# Substitutions in a minibinder against a DUF4397 protein

The target was a DUF4397 domain-containing protein from Eubacteriales.

Target sequence: MDFCNKFQSSINLPNPITQVASMSYDLYQSIQGNFFLGSTDELIFGNGTRAWAGLFNPFNSNVNFFVYSWEVANTGDSPIRAQIWFNSYPTGQPMRVLTVAPGNTALCPLPKPKVKFLQATNVTSEPEDGVKAFVRRAQANTTVGDVEFGKFIFAPGGSFLIDLSNPEAPNEPAKAIVSYTWFEEKINC

Starting binder: SHIRVSYDGLLWLSLENPNGERVRAFMDFDDDDDDDFDIEDIDMLVDFLERYGFEVTAEQDGNVLYITITDEDGKTDRIELRKRER

Modelled complex:
Amino acid sequence: MDFCNKFQSSINLPNPITQVASMSYDLYQSIQGNFFLGSTDELIFGNGTRAWAGLFNPFNSNVNFFVYSWEVANTGDSPIRAQIWFNSYPTGQPMRVLTVAPGNTALCPLPKPKVKFLQATNVTSEPEDGVKAFVRRAQANTTVGDVEFGKFIFAPGGSFLIDLSNPEAPNEPAKAIVSYTWFEEKINC
Amino acid sequence: SHIRVSYDGLLWLSLENPNGERVRAFMDFDDDDDDDFDIEDIDMLVDFLERYGFEVTAEQDGNVLYITITDEDGKTDRIELRKRER
């Protein structure tokens, strides 16, 4: 779909008025085309397997990224554990999350993130290295999450990952959807 | 050594040199819309790995990048990295 051509032909902007106003930094970054969001597929795990979803900053990205929010929707019938990891090296076969979008859809061309949103299922071990940051428990059929306001910051080579398991019902299937919002800033050296 | 490659030009690597040093990188070679791989990204990977004692060669053939990594003991790993289809 050529969304950009339709927007460009129809927009008339008012004359600027000089005012002093404050703006939240996340809104500022979204206006600049640097705010992004997405949700995983429904990740299937349990019965001896894990899943994970992570934001990964490529070594060659030249941006820092800032986690704005994260959510884990437990779509299954038993409790799950969501372990947050900073700068870890996950196992399993990563796949791209396809539902990634910019917050600012008024730009042409649409902004694309440098950070990669990846997911994996059928994983048999925890991520290696990095920092086990914190953990959350999600009850059956609930959503847990927080707004971090960009406080979790990752340079090129860094990552923010949620590792999903079901230790309270280890012989049961489990499923969840992970959603992230984040913004990126170009590194000026 | 452990190397993961996606079809989308993403390169995950975790290597151990003979000295036991673990070297890890995640790189995105699919950050533009053309078929060519950015020479600066290839040079960055080569320079990075050479600091840890690896010899690295890279050849591009169409939308595929062939990377060969050899450690100080002569052990060789080969990678085929393909850009995402447009």

All structures and outcomes here were computed, and none was checked by experiment.

## Trial 1

Leu10Ala + Leu13Glu + Arg24Glu + Asp41Glu was a large predicted regression from the parent, the starting binder. No reliable pose emerged. Binder Arg24 had lain against target Tyr89 and formed salt bridges with target Glu128 and Asp129. A glutamate might be repelled by those acids, though the other substitutions could also have contributed.

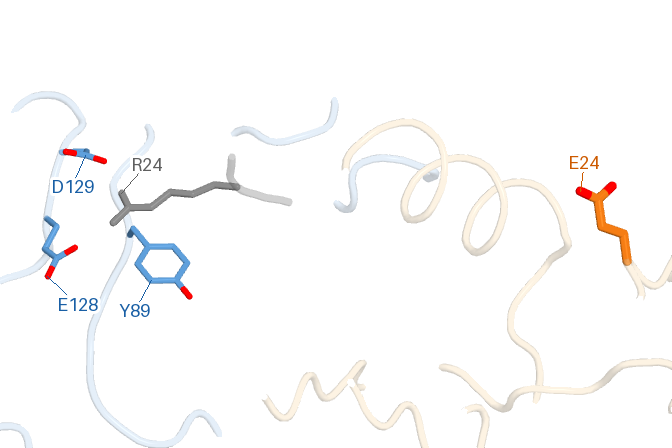
Arg24Glu overlaid on the parent's pose near target Tyr89, Glu128 and Asp129, with the old side chain gray, the new one orange and target residues blue. Dashes in these pictures mark polar contacts in a single prediction; the discussion ignores those that don't recur across predictions.

## Trial 2

Carrying Leu13Ser + Asp31Glu, the binder was predicted to attach much less firmly. Ser13 only grazed target Tyr89, as leucine had, and Glu31 kept the loop's salt bridge to target Lys114. Binder His2 left Tyr89, but such small changes did not explain the drop.

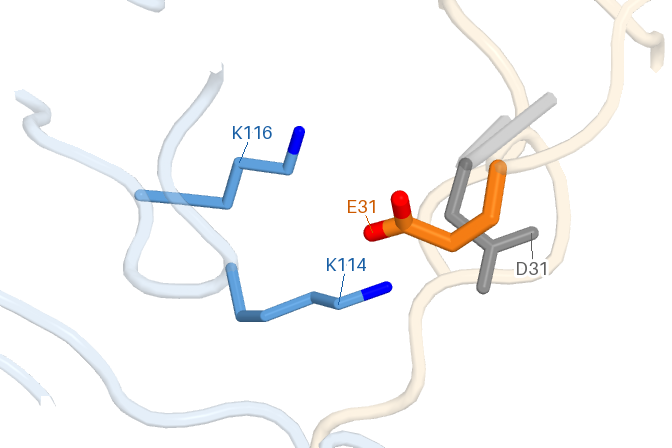
Asp31Glu beside target Lys114 and Lys116.

## Trial 3

His2Tyr + Arg22Tyr + Arg24Lys + Asp41Phe was computed to be affinity-reducing. Lys24 preserved the salt bridges to target Glu128 and Asp129, but Tyr22 lost arginine's link to Asp129. On the binder's first helix, Phe41 touched target Asn60 without aspartate's hydrogen bond. Tyr2 lost contact with target Tyr89, as did binder Ser14, leaving several possible causes.

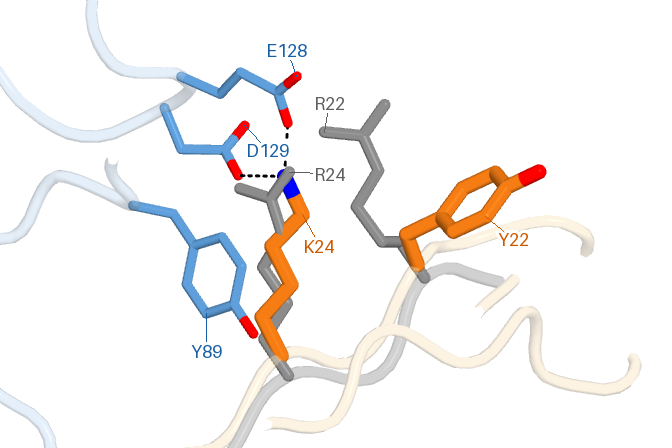
Arg24Lys and Arg22Tyr near target Tyr89, Glu128 and Asp129.

## Trial 4

Asp8Gln + Ser14Tyr + Phe26Lys + Met27Leu yielded a binder expected to grip far less firmly than the parent, with no dependable pose. Phe26, on the binder's third strand, had nestled among target Phe56, Asn57, Pro58, Lys116 and Leu118, its backbone hydrogen-bonded to target Phe59. A charged lysine probably suited this largely nonpolar site poorly, although it was not tested alone.

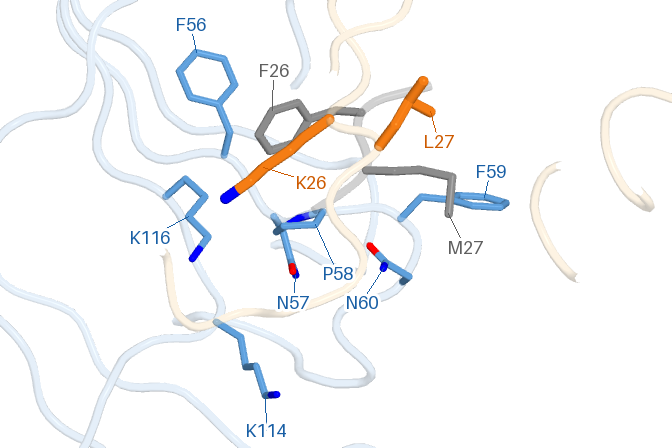
Phe26Lys and Met27Leu overlaid on the parent's pose near target Phe56, Pro58, Phe59, Asn60 and Lys116.

## Trial 5

Leu13Phe + Met44Trp marked a steep predicted regression. Met44, on the first helix, had touched target Phe59 and Asn60, whereas tryptophan reached only Phe59. Phe13 still just brushed target Tyr89, and binder Asp8 lost its salt bridge to target Arg96. The rigid indole may have fitted less well than flexible methionine.

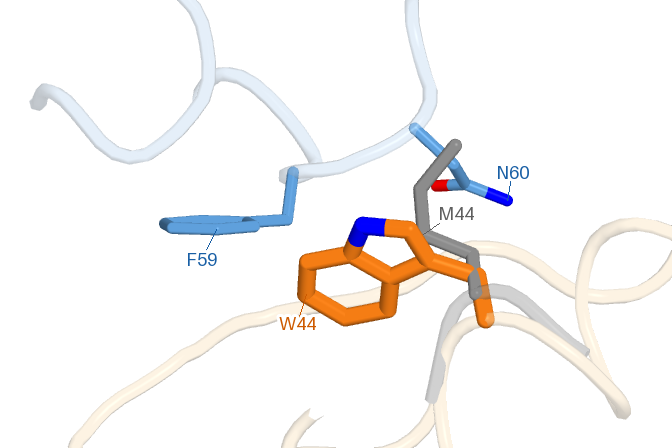
Met44Trp beside target Phe59 and Asn60.

## Trial 6

With Asp8Glu + Leu13Ile + Met27Trp + Asp28Thr, modelled attachment was much weaker. Thr28, on the third strand, kept the backbone hydrogen bond to target Asn60 but could not replace aspartate's salt bridge to target Lys116. Glu8 hardly reached target Arg96. Trp27 gained contact with target Phe59 while binder Met44 lost it. The missing charge at position 28 was one plausible cause.

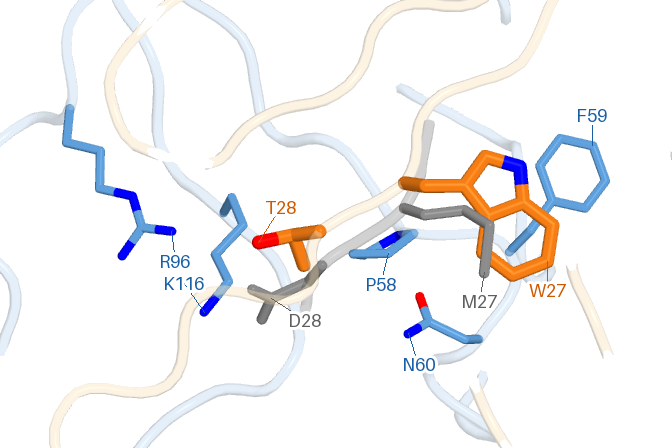
Asp28Thr and Met27Trp near target Pro58, Phe59, Asn60 and Lys116.

## Trial 7

Leu10Tyr + Asp41Asn was predicted to be strongly affinity-reducing. On the second strand, Tyr10 traded leucine's contact with target Lys116 for target Val97 and Leu118. Asn41 retained the hydrogen bond to target Asn60, and binder Asp8 lost its pairing with target Arg96. These shifts did not clearly account for so large a decline.

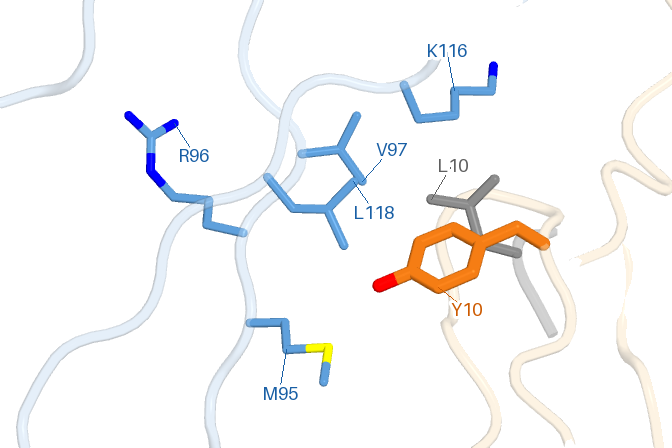
Leu10Tyr near target Val97, Lys116 and Leu118.

## Trial 8

Arg4Lys + Leu13Phe + Asp30His + Asp41Phe gave a far weaker predicted grip than the parent's. The binder could not be placed with confidence. Arg4, on the first strand, had hydrogen-bonded to target Tyr89 and the backbone of target Pro90 and Gly92, and Asp41 to target Asn60. Without a pose, no single cause could be identified.

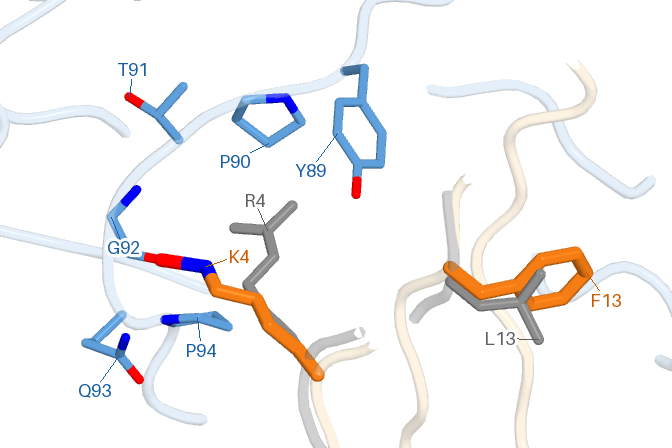
Arg4Lys and Leu13Phe near the target loop from Tyr89 to Pro94.

## Trial 9

Arg4Lys + Asp31Gln was a predicted improvement and became the parent. Lys4 made no lasting target contact, so arginine's hydrogen bonds were evidently dispensable here. Gln31 exchanged the salt bridge with target Lys114 for a hydrogen bond to the backbone of target Asn60, a good partner for an amide. Binder Trp12 gained target Met95, and binder Ala25 gained target Phe59. The binder may have settled into a better fit, but neither substitution could be credited alone.

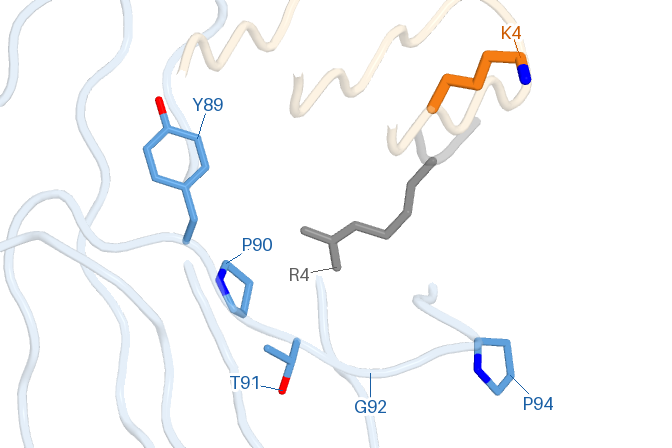
Arg4Lys near target Tyr89, Pro90, Gly92 and Pro94.

## Trial 10

Carrying Leu10Ala + Arg22Lys + Arg24His + Asp28Asn, the binder was expected to attach far less firmly than the new parent. Ala10 no longer reached target Lys116, and neutral Asn28 lost its salt bridge to the same residue. Lys22 kept a salt bridge to target Glu128, while His24 replaced arginine's ionic contacts with a hydrogen bond to target Asp129. The loosened hold on Lys116 may have mattered.

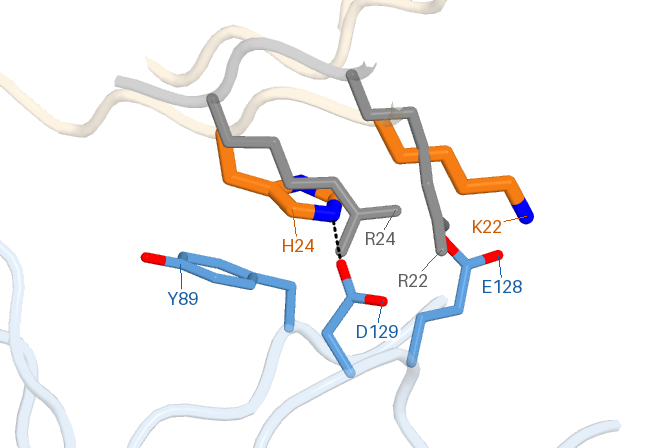
Arg24His and Arg22Lys near target Tyr89, Glu128 and Asp129.

## Trial 11

Arg22Ala + Phe26Leu was roughly affinity-neutral in the prediction, and the parent was kept. Ala22 gave up the salt bridges to target Glu128 and Asp129. Leu26 lost target Lys116 but kept target Phe56, Pro58 and the backbone bond to Phe59, suggesting that a nonaromatic hydrophobe could serve here. New contacts from binder Val5 and Tyr7 to target Pro94 and Arg96 may have offset the losses.

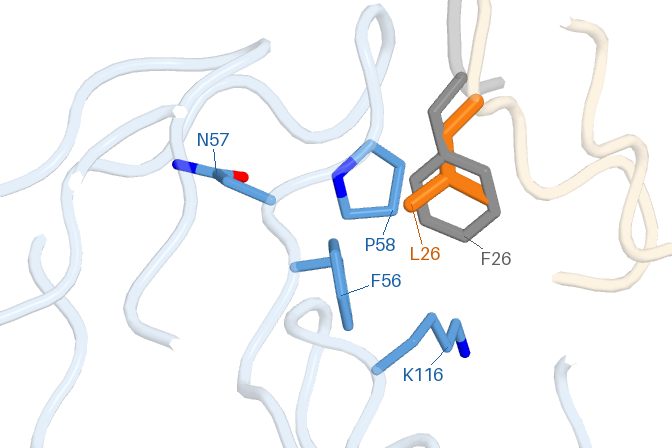
Phe26Leu among target Phe56, Asn57, Pro58 and Lys116.

## Trial 12

Phe26Pro + Phe29Gln + Gln31Phe + Met44Ala yielded a binder modelled to grip much less firmly, with no credible pose. Proline lacks a backbone NH and distorts strands, so it may have broken position 26's pairing with target Phe59. Phe31 also removed the amide that had bonded to target Asn60, and Ala44 shortened another side chain touching it.

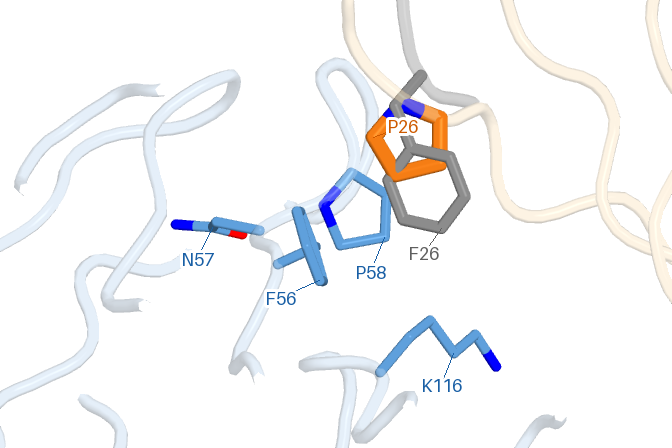
Phe26Pro among target Phe56, Asn57, Pro58 and Lys116.

## Trial 13

His2Asp + Arg24His + Ala25Ile + Asp38Asn improved on the parent in the prediction and was carried forward. His24 stayed against target Tyr89 without arginine's salt bridges to target Glu128 and Asp129. Ile25 only skimmed target Phe59, where alanine had rested, while binder Met44 regained that ring. Loop positions 2 and 38 had no stable target contact before or after. The contacts did not explain the gain, but they suggested that Arg24Gis was an unlikely sole cause of the drop in trial 10.

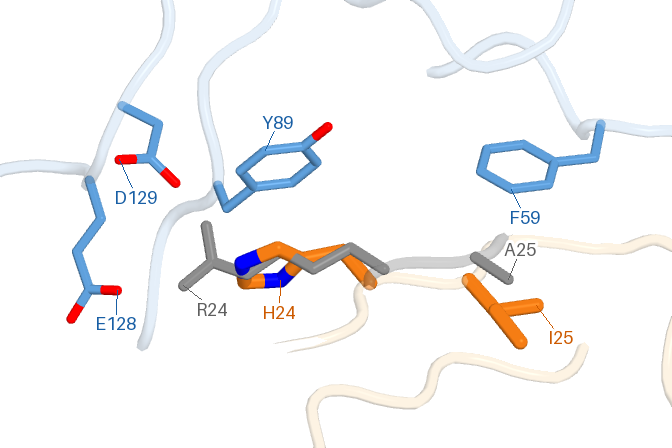
Arg24His and Ala25Ile near target Phe59, Tyr89, Glu128 and Asp129.

## Trial 14

With Tyr7Phe + Phe26Glu + Asp28Ile + Phe48Met, predicted attachment fell sharply, and no trustworthy pose was found. Glu26 brought a charge to the site lined by target Phe56 and Pro58, and Ile28 removed the partner of target Lys116. Either could have been costly, as could altering Tyr7 and Phe48, which had rested on target Val97 and Phe59, respectively.

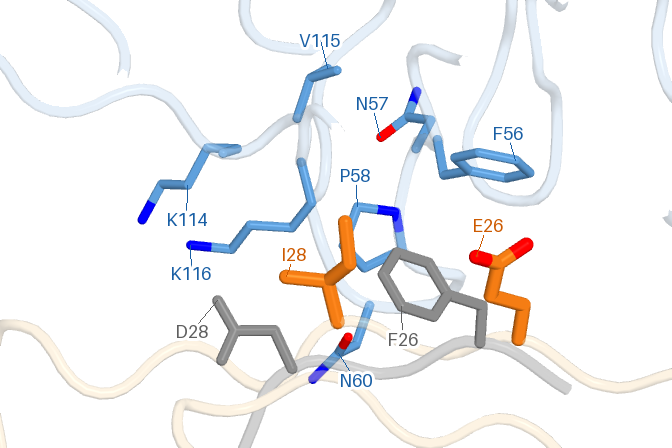
Phe26Glu and Asp28Ile overlaid on the parent's pose near target Phe56, Pro58, Asn60 and Lys116.

## Trial 15

Ile3Val + Asp28Ser + Met44Ala + Arg86Leu was computed to be strongly affinity-reducing. Ser28 kept its backbone bond to target Asn60 but lost target Lys116 entirely. Ala44 scarcely reached target Phe59, Val3 left target Thr91, and binder Gln31 let go of Asn60. The shorter side chains probably left the interface underfilled.

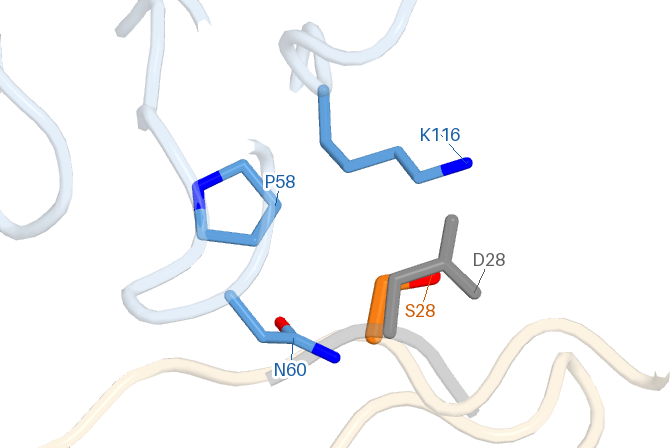
Asp28Ser near target Pro58, Asn60 and Lys116.

## What the target wants from a binder

The best design came from trial 13 and carried His2Asp + Arg4Lys + Arg24His + Ala25Ile + Asp31Gln + Asp38Asn. It was predicted to bind far better than the starting binder, with a confidently modelled interface.

Final binder: SDIKVSYDGLLWLSLENPNGERVHIFMDFDQDDDDDFNIEDIDMLVDFLERYGFEVTAEQDGNVLYITITDEDGKTDRIELRKRER

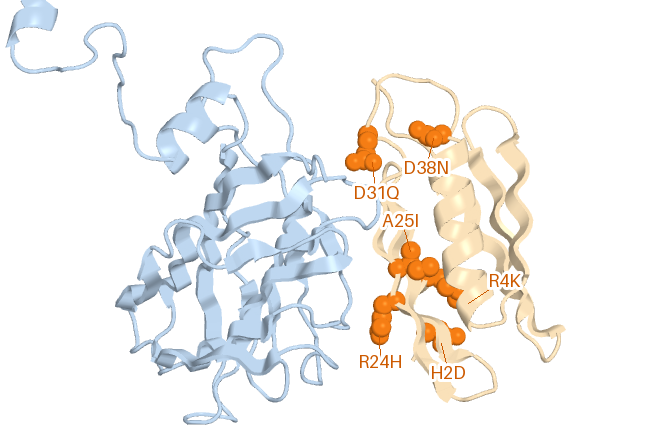
The final complex, with the target pale blue, the binder pale orange and side chains that differ from the start shown as orange spheres.

The predictions favored a binder strand paired with the backbone at target Phe59 and Asn60. Binder position 26 suited phenylalanine, or leucine, against target Phe56 and Pro58. Position 28 favored aspartate facing target Lys116, and every variant lacking it fared much worse, though always with other substitutions present.

Around this strand, the favored design placed Met44 and Phe48 on target Phe59, Leu10 on target Val97 and Lys116, and polar Gln31 and Asp41 on target Asn60. Binder Trp12, never varied, lay among target Trp52, Phe56, Pro90, Met95 and Leu118. Salt bridges to target Lys114, Glu128 and Asp129 appeared optional.

The predictions argued against charge or proline at binder position 26, an acid at 24, and alanine or much bulkier residues at 10 and 44. Replacing Leu13 also always accompanied a large decline, for reasons its marginal target contact did not reveal.